# Side-chain replacements in a nanobody against an anti-anti-sigma factor

Target, an anti-anti-sigma factor from Gammaproteobacteria: MSVSHEYDKERDCLTLRLEDGFDFSIHRAFRDAYARQDFEPRSYVVDTGSTERIDSSALGMLMLLCERARAHQASIHLVNCSPALRNILRVAGFEKQITIN

Starting nanobody, numbered sequentially along its chain: QVQLQESGGGLVQPGGSLRLSCAASGRIFNILNMSWFRQAPGKEREFVATAIGDGSITFYADSVQGRFTVSRDNAKNTVYLQMNSLKPEDTAVYYCAIVNLDISGKPPSYWGQGTQVTVSS

Computed backbone of the complex, before any changes:
Amino acid sequence: MSVSHEYDKERDCLTLRLEDGFDFSIHRAFRDAYARQDFEPRSYVVDTGSTERIDSSALGMLMLLCERARAHQASIHLVNCSPALRNILRVAGFEKQITIN
Amino acid sequence: QVQLQESGGGLVQPGGSLRLSCAASGRIFNILNMSWFRQAPGKEREFVATAIGDGSITFYADSVQGRFTVSRDNAKNTVYLQMNSLKPEDTAVYYCAIVNLDISGKPPSYWGQGTQVTVSS
């Protein structure tokens, strides 16, 4: 599975784990993991799996997740973010929207 | 190698408008995003706006939301920043930045030299 997810009821946290690159090929799986109507978690964790493969669709997916999180005041955290991916996200302006580490 | 050239800066009165342009040239394969940052004297560089992919997805810093519009023309590898209702607080050097996937799939970033915008009566 290109994206797996896990919901922690005690922390009200939805974790998305990327199993392969962060690009257009996972866009449906990524959106489906959080778009279920049953979820409005307090926080989202995106585990990038140290991938360096990314395209413009991935940046769009992150922005859409940011907009969803903002709508119900949830935080977003990226973990296992490679230096290359962090630089891409900084240049695209995501550091003010997402906690990266 | 990619080179970025900003233009369109200048002196403008409060409430006025300016349009910045930034053209990318060189070894271009796939520009993921085209962004604007700014740096005012004595302050850290801050994010302003970005246009992702074909330009249909954009977002802005809170301080410029509703006043600035970013757009990109991918046929020309050019990003624009339309700045309306300018305030003295918008005075800064404006930089464009891109992420360009190279032929190896690594995503190097590039920054322009900046263009000065001064909002003053």
């Amino acid at each position: 599975m290109s994206v797996s997810h896990e919901y922690d009821k005690e922390r009200d946290c939805l974790t998305l784990r990327l199993e392969d690159g962060f690009d257009f090929s996972i866009h449906r799986a990524f959106r489906d993991a959080y778009a279920r109507q049953d979820f409005e978690p307090r926080s989202y964790v995106v585990d990038t799996g140290s991938t360096e493969r990314i395209d413009s669709s991935a940046l769009g997916m992150l922005m859409l997740l940011c907009e969803r999180a903002r709508a119900h005041q949830a935080s977003i955290h990226l973990v296992n973010c490679s230096p290359a991916l962090r630089n891409i996200l900084r240049v695209a302006g995501f550091e003010k929207q997402i906690t990266i580490n | 190698q990619v080179q970025l050239q900003e233009s369109g800066g200048g002196l403008v009165q409060p409430g006025g408008s300016l349009r910045l342009s930034c053209a990318a040239s060189g070894r271009i394969f796939n520009i993921l995003n085209m962004s604007w940052f700014r740096q005012a004297p004595g302050k850290e560089r801050e994010f302003v706006a970005t246009a992702i992919g074909d330009g249909s997805i954009t977002f802005y810093a809170d301080s410029v939301q509703g006043r600035f519009t970013v757009s990109r023309d991918n046929a020309k590898n050019t990003v624009y920043l339309q700045m309306n209702s300018l305030k003295p607080e918008d005075t800064a050097v404006y930089y464009c930045a891109i992420v360009n996937l190279d032929i190896s799939g690594k995503p190097p970033s590039y920054w322009g030299q900046g263009t000065q915008v001064t909002v003053s009566s």

However plausible, the structures and binding effects described here were only predicted, not measured.

## Ser35Ala + Leu101Val

The Ser35Ala + Leu101Val mutant was predicted to perform worse against the target than the starting nanobody, which remained the working design. Ser35 in CDR1 had hydrogen-bonded to the backbone of target Val91, while Leu101 in CDR3 only grazed target Ile54. Alanine lacks the hydroxyl needed for that bond, but the mutant could not be placed reliably on the target, and neither replacement was tested alone.

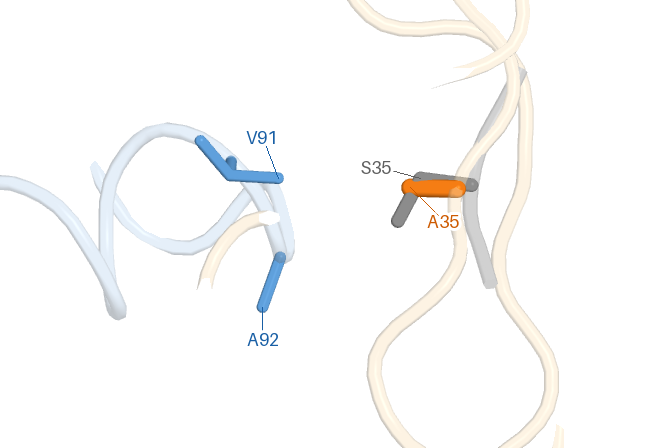
Ser35Ala overlaid on the earlier pose near target Val91 and Ala92, with the old side chain gray, the new one orange and target residues blue. Dashes in these pictures mark polar contacts in a single prediction; the text counts only contacts that most of the models share.

## Leu32Asn

Given Leu32Asn, the nanobody was expected to bind less well, and the replacement was dropped. Leu32 in CDR1 had rested against target Asp55 and Ser56. Although those neighbors are polar, the similarly sized asparagine yielded no dependable pose, suggesting that leucine's nonpolar surface mattered.

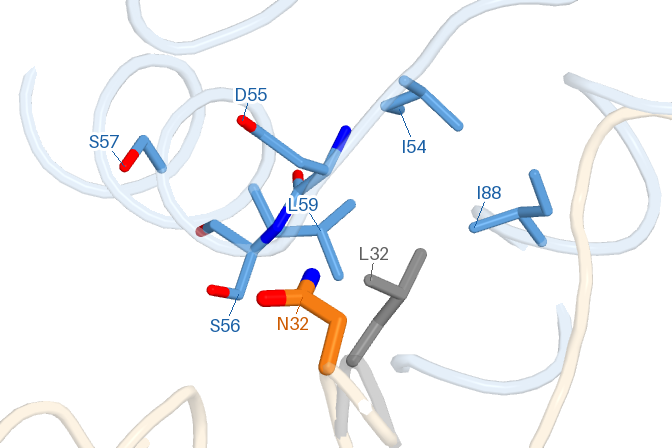
Leu32Asn overlaid on the earlier pose near target Ile54, Asp55, Ser56 and Leu59.

## Ser35Glu + Ser109Ile

Predicted binding after Ser35Glu + Ser109Ile was reduced, so the working design stood. Ser35 had bonded to the backbone of target Val91, and Ser109 in CDR3 to target Asn87. Both hydroxyls gave way to larger groups, one charged and one branched. Either might have crowded the interface, but no trustworthy pose emerged to show this.

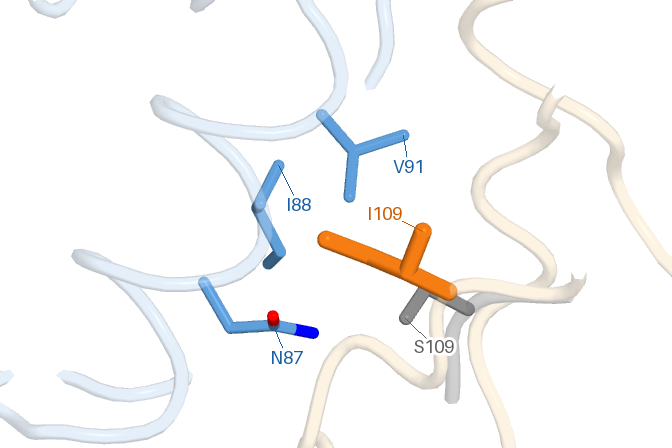
Ser109Ile overlaid on the earlier pose near target Asn87, Ile88 and Val91.

## Ser109Phe

The Ser109Phe mutant also fared worse than the working design in the prediction and was set aside. Phenylalanine could not keep serine's hydrogen bond to target Asn87, and its ring needed much more room beside that helix. With the pose uncertain, this mutant alone could not distinguish a lost bond from excess bulk.

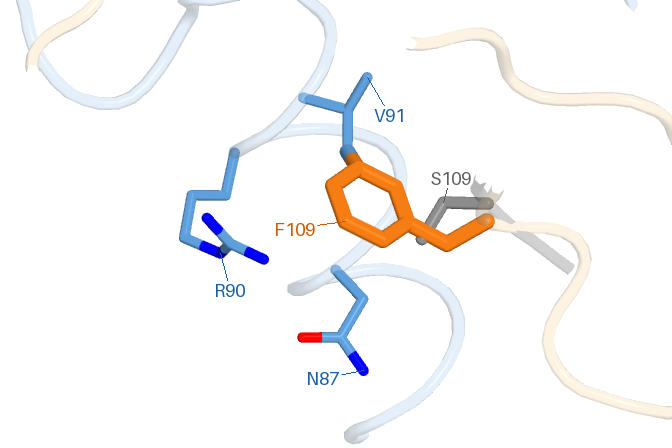
Ser109Phe with target Asn87, Arg90 and Val91.

## Ile52Leu

With Ile52Leu, the nanobody was predicted to bind more weakly, and isoleucine was retained. Ile52 in CDR2 had lain against the helical target residues Ser56 and Leu59. Leucine has the same volume but branches farther from the backbone. Its failure to give a convincing pose suggested that shape mattered here.

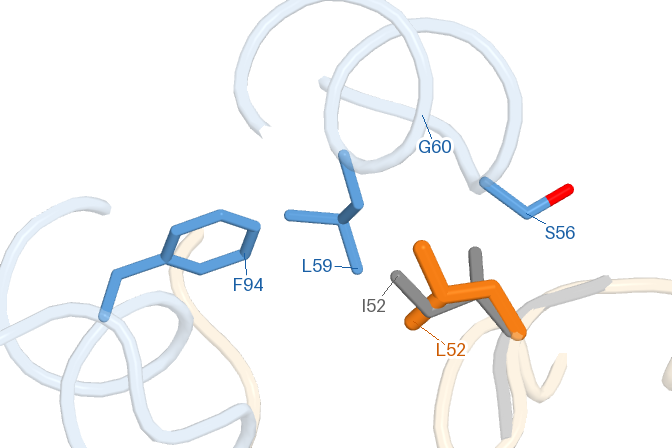
Ile52Leu overlaid on the earlier pose near target Ser56, Leu59 and Phe94.

## Asn33Ala

Computed binding after Asn33Ala improved, and this mutant became the working design. Asn33 in CDR1 had touched target Leu59 and Ala92, whereas alanine reached only Ala92. The gain despite reduced contact suggested that the amide had been poorly suited to these nonpolar neighbors, since burying a polar group without a partner is costly.

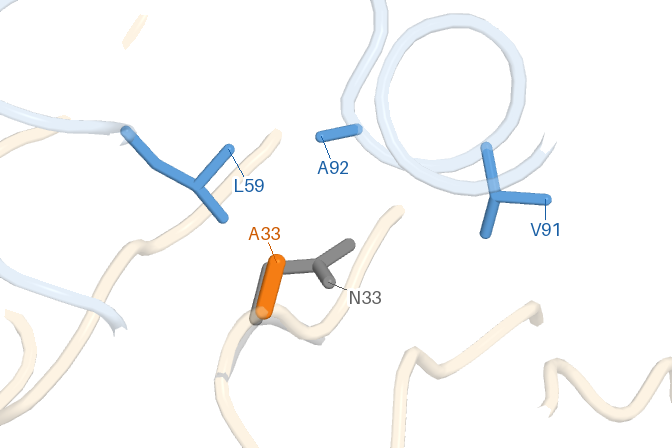
Asn33Ala with target Leu59, Val91 and Ala92.

## Ile57Tyr

The Ile57Tyr mutant performed on par with the working design in the prediction and was not adopted. At this CDR2 position, both side chains leaned on target Met63. Elsewhere, binder Phe47 gained contact with target Lys96, and binder Thr50 bonded to the backbone of target Ala92, without evident benefit. Position 57 appeared to accommodate either an aliphatic chain or a ring.

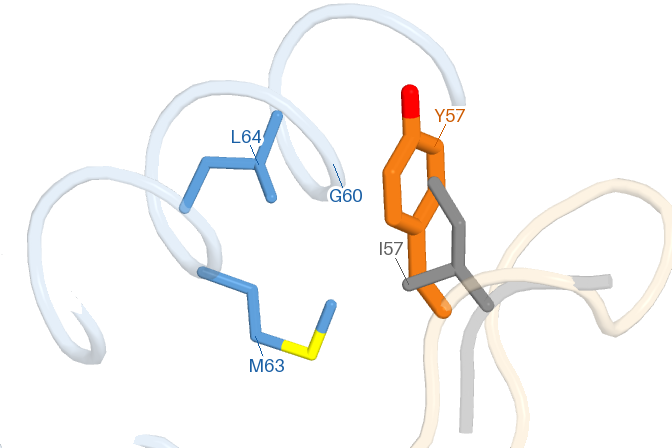
Ile57Tyr with target Gly60, Met63 and Leu64.

## Ile52Val

Given Ile52Val, the nanobody was expected to bind less well, so Ile52 stayed. In the working design, isoleucine reached target Ser56, Leu59 and Phe94, but the shorter valine kept only Leu59. Together with the leucine mutant, this suggested that the site needed both isoleucine's length and its branching.

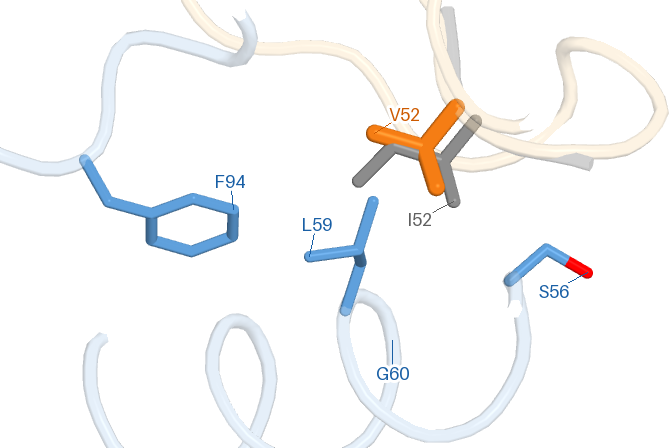
Ile52Val with target Ser56, Leu59 and Phe94.

## Ser109Ala

Predicted binding after Ser109Ala was essentially unchanged, and serine was kept. Alanine preserved the contact with target Val91 but gave up the hydrogen bond to target Asn87. Meanwhile, binder Thr50 gained a bond to the backbone of target Ala92, and binder Leu32 lost touch with target Ile54. The Asn87 bond thus seemed dispensable, making bulk the likelier explanation for the earlier phenylalanine result.

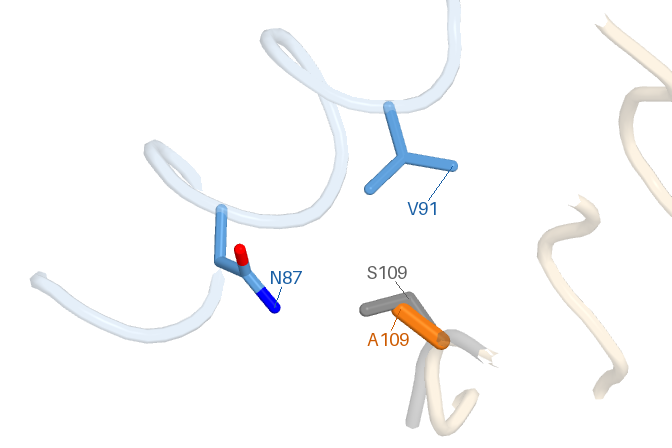
Ser109Ala with target Asn87 and Val91.

## Thr58Glu + Ser109Phe

The Thr58Glu + Ser109Phe mutant was predicted to perform far worse than the working design and was discarded. Thr58 in CDR2 had made no consistent target contact, whereas Ser109 had met target Asn87 and Val91. No reliable pose was found. Phenylalanine had already been unfavorable alone and was the stronger suspect, though the added negative charge could have contributed.

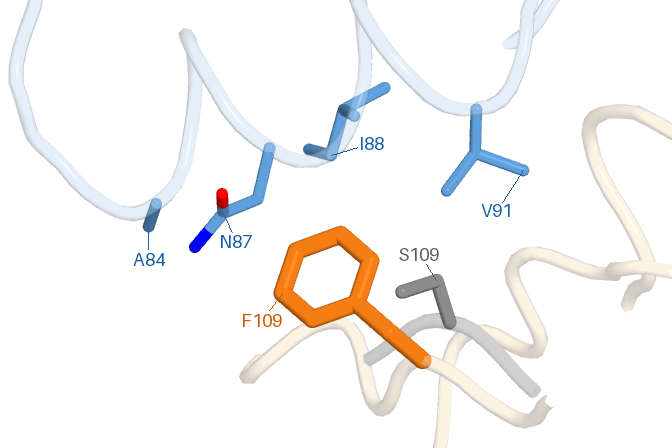
Ser109Phe with target Asn87, Ile88 and Val91.

## Lys106Asn

With Lys106Asn, the nanobody was expected to bind much as before, and the working design stood. Lys106 in CDR3 had formed a salt bridge with Glu52 in a target loop, while asparagine found no lasting partner. The bridge apparently added little, as is common when water competes for charged groups.

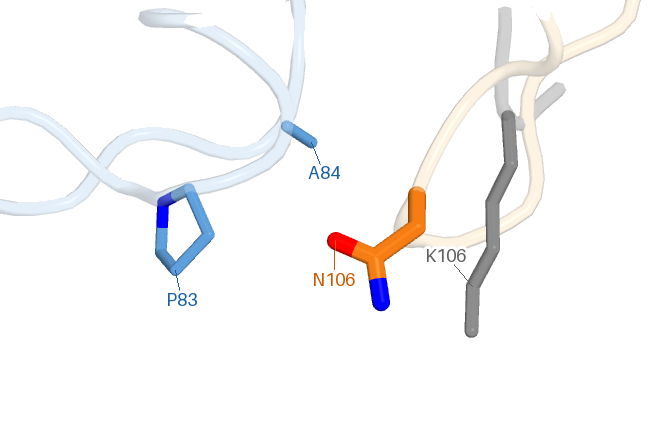
Lys106Asn near target Pro83 and Ala84, with the earlier binder overlaid on the new pose.

## Phe59Met + Pro107Leu

Computed binding after Phe59Met + Pro107Leu improved greatly, and both replacements entered the working design. In CDR2, Phe59 had touched target Met63 and Gln97; methionine kept Met63 and exchanged Gln97 for target Gly93 and Phe94. In CDR3, Pro107 had touched target Ile88, and leucine extended that contact to target Ile54. A flexible methionine and a longer-reaching leucine plausibly fitted these nonpolar surfaces better, but their contributions could not be separated.

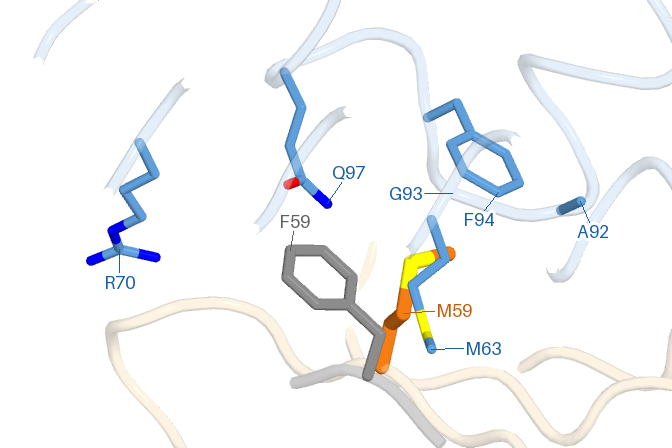
Phe59Met with target Met63, Gly93, Phe94 and Gln97.

## Thr50Ile

The Thr50Ile mutant fared far worse than the working design in the prediction and was rejected. Thr50 in CDR2 had sat against target Ala92, bonding to its backbone in some mutants. Isoleucine added bulk and removed the hydroxyl, and either change might explain why no credible pose remained.

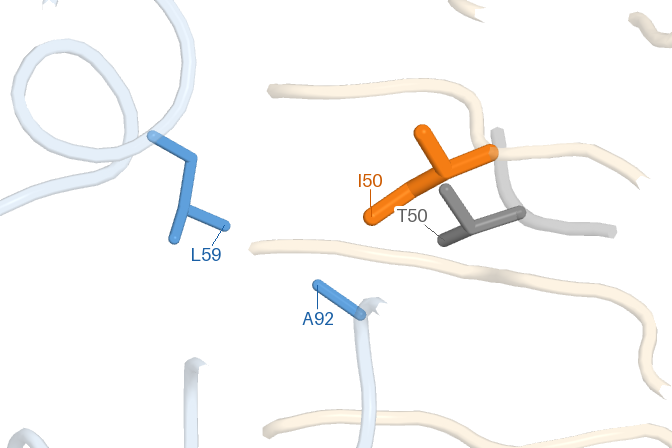
Thr50Ile with target Leu59 and Ala92.

## Leu32Tyr + Gly53Asn

Given Leu32Tyr + Gly53Asn, the nanobody was expected to bind far less well, and neither replacement was kept. Leu32 had contacted target Ile54 and Asp55, whereas tyrosine met Asp55 and Ser56. Binder position 53 in CDR2 only brushed target Ser56, both before and after. The nanobody shifted, and its Ile52 lost contact with Ser56. Either the larger ring or the loss of glycine's flexibility could have disturbed the fit.

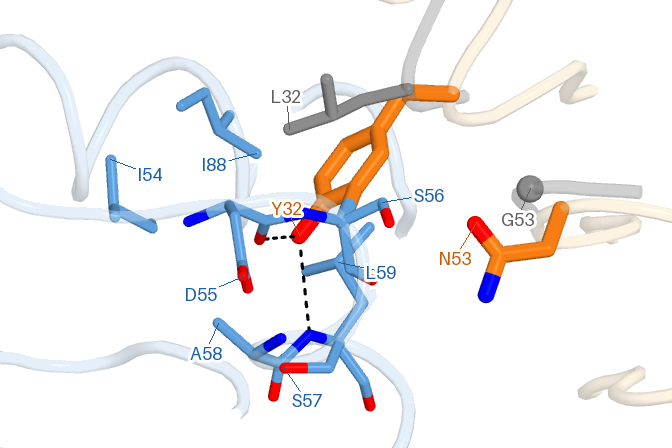
Leu32Tyr + Gly53Asn with target Ile54, Asp55, Ser56 and Leu59.

## Ala33Val

Predicted binding after Ala33Val improved, making this mutant the working design. Valine retained alanine's contact with target Ala92 and added target Val91. Binder Leu32, Ser35 and Phe47 gained packing against target Ser56, Val91 and Ala92, respectively, while binder Ile52, Met59 and Leu107 lost target Phe94, Gly93 and Ile54. Across asparagine, alanine and valine, position 33 appeared to prefer a nonpolar side chain, with valine filling the space better than alanine.

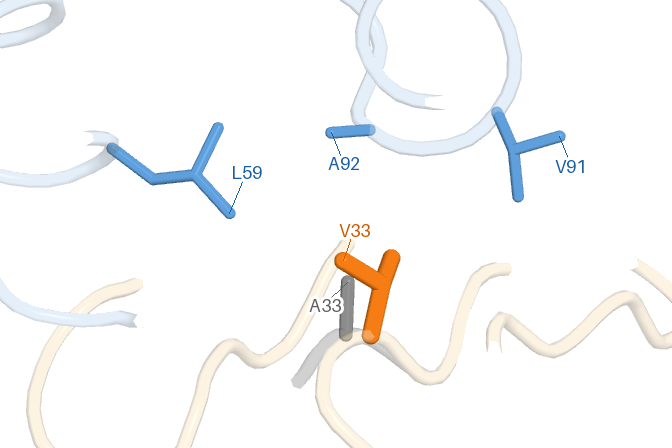
Ala33Val with target Leu59, Val91 and Ala92.

## Leu32Ala

The Leu32Ala mutant was predicted to perform far worse than the working design, so leucine stayed. Leu32 had covered target Asp55, Ser56 and Leu59, but alanine merely grazed Ser56. Alongside the asparagine and tyrosine mutants, this pointed to a need for a medium-sized aliphatic side chain.

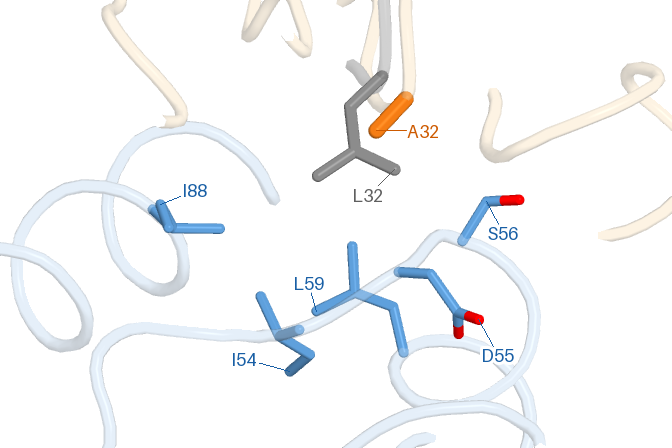
Leu32Ala with target Asp55, Ser56 and Leu59.

## What the predictions favored

The best design carried Asn33Val, Phe59Met and Pro107Leu. It was predicted to bind far better than the starting nanobody, and its interface was modelled with confidence.

Final sequence: QVQLQESGGGLVQPGGSLRLSCAASGRIFNILVMSWFRQAPGKEREFVATAIGDGSITMYADSVQGRFTVSRDNAKNTVYLQMNSLKPEDTAVYYCAIVNLDISGKLPSYWGQGTQVTVSS

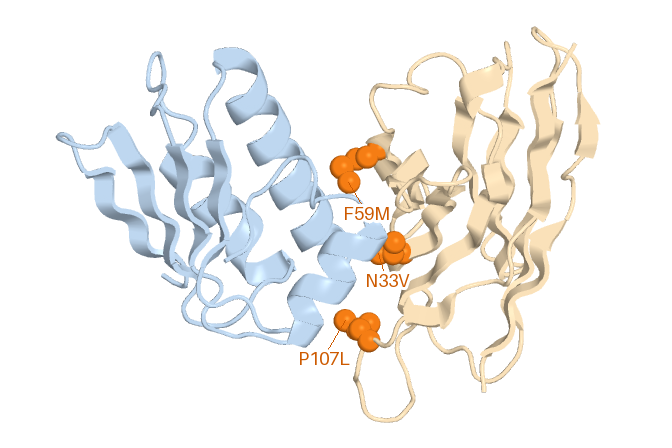
The final complex, with the target pale blue, the binder pale orange and the side chains that differ from the start as orange spheres.

The predictions favored close, largely nonpolar coverage of two target regions. Around target Asp55, Ser56, Leu59 and Met63, the preferred binder residues were leucine at 32 and isoleucine at 52, with isoleucine or tyrosine at 57. Around target Ile88 to Phe94, they were valine at 33 and, supported only as a pair, methionine at 59 and leucine at 107. Binder Phe37, Phe47 and Val99 also covered this region but were never varied.

Among the binder's polar residues, Thr50 was best left in place, as was Ser35 with its bond to target Val91, although Ser35 was never replaced alone. Position 109 needed to be small more than it needed a hydroxyl, and the Lys106 salt bridge seemed optional. The bridge from binder Asp62 to target Arg70 went untested, as did the possible repulsion between binder Arg45 and target Arg90.

The changes to avoid, on these predictions, were shortening or reshaping Ile52, making position 32 small or polar, placing an amide at 33, and adding bulky nonpolar groups at 50 or 109.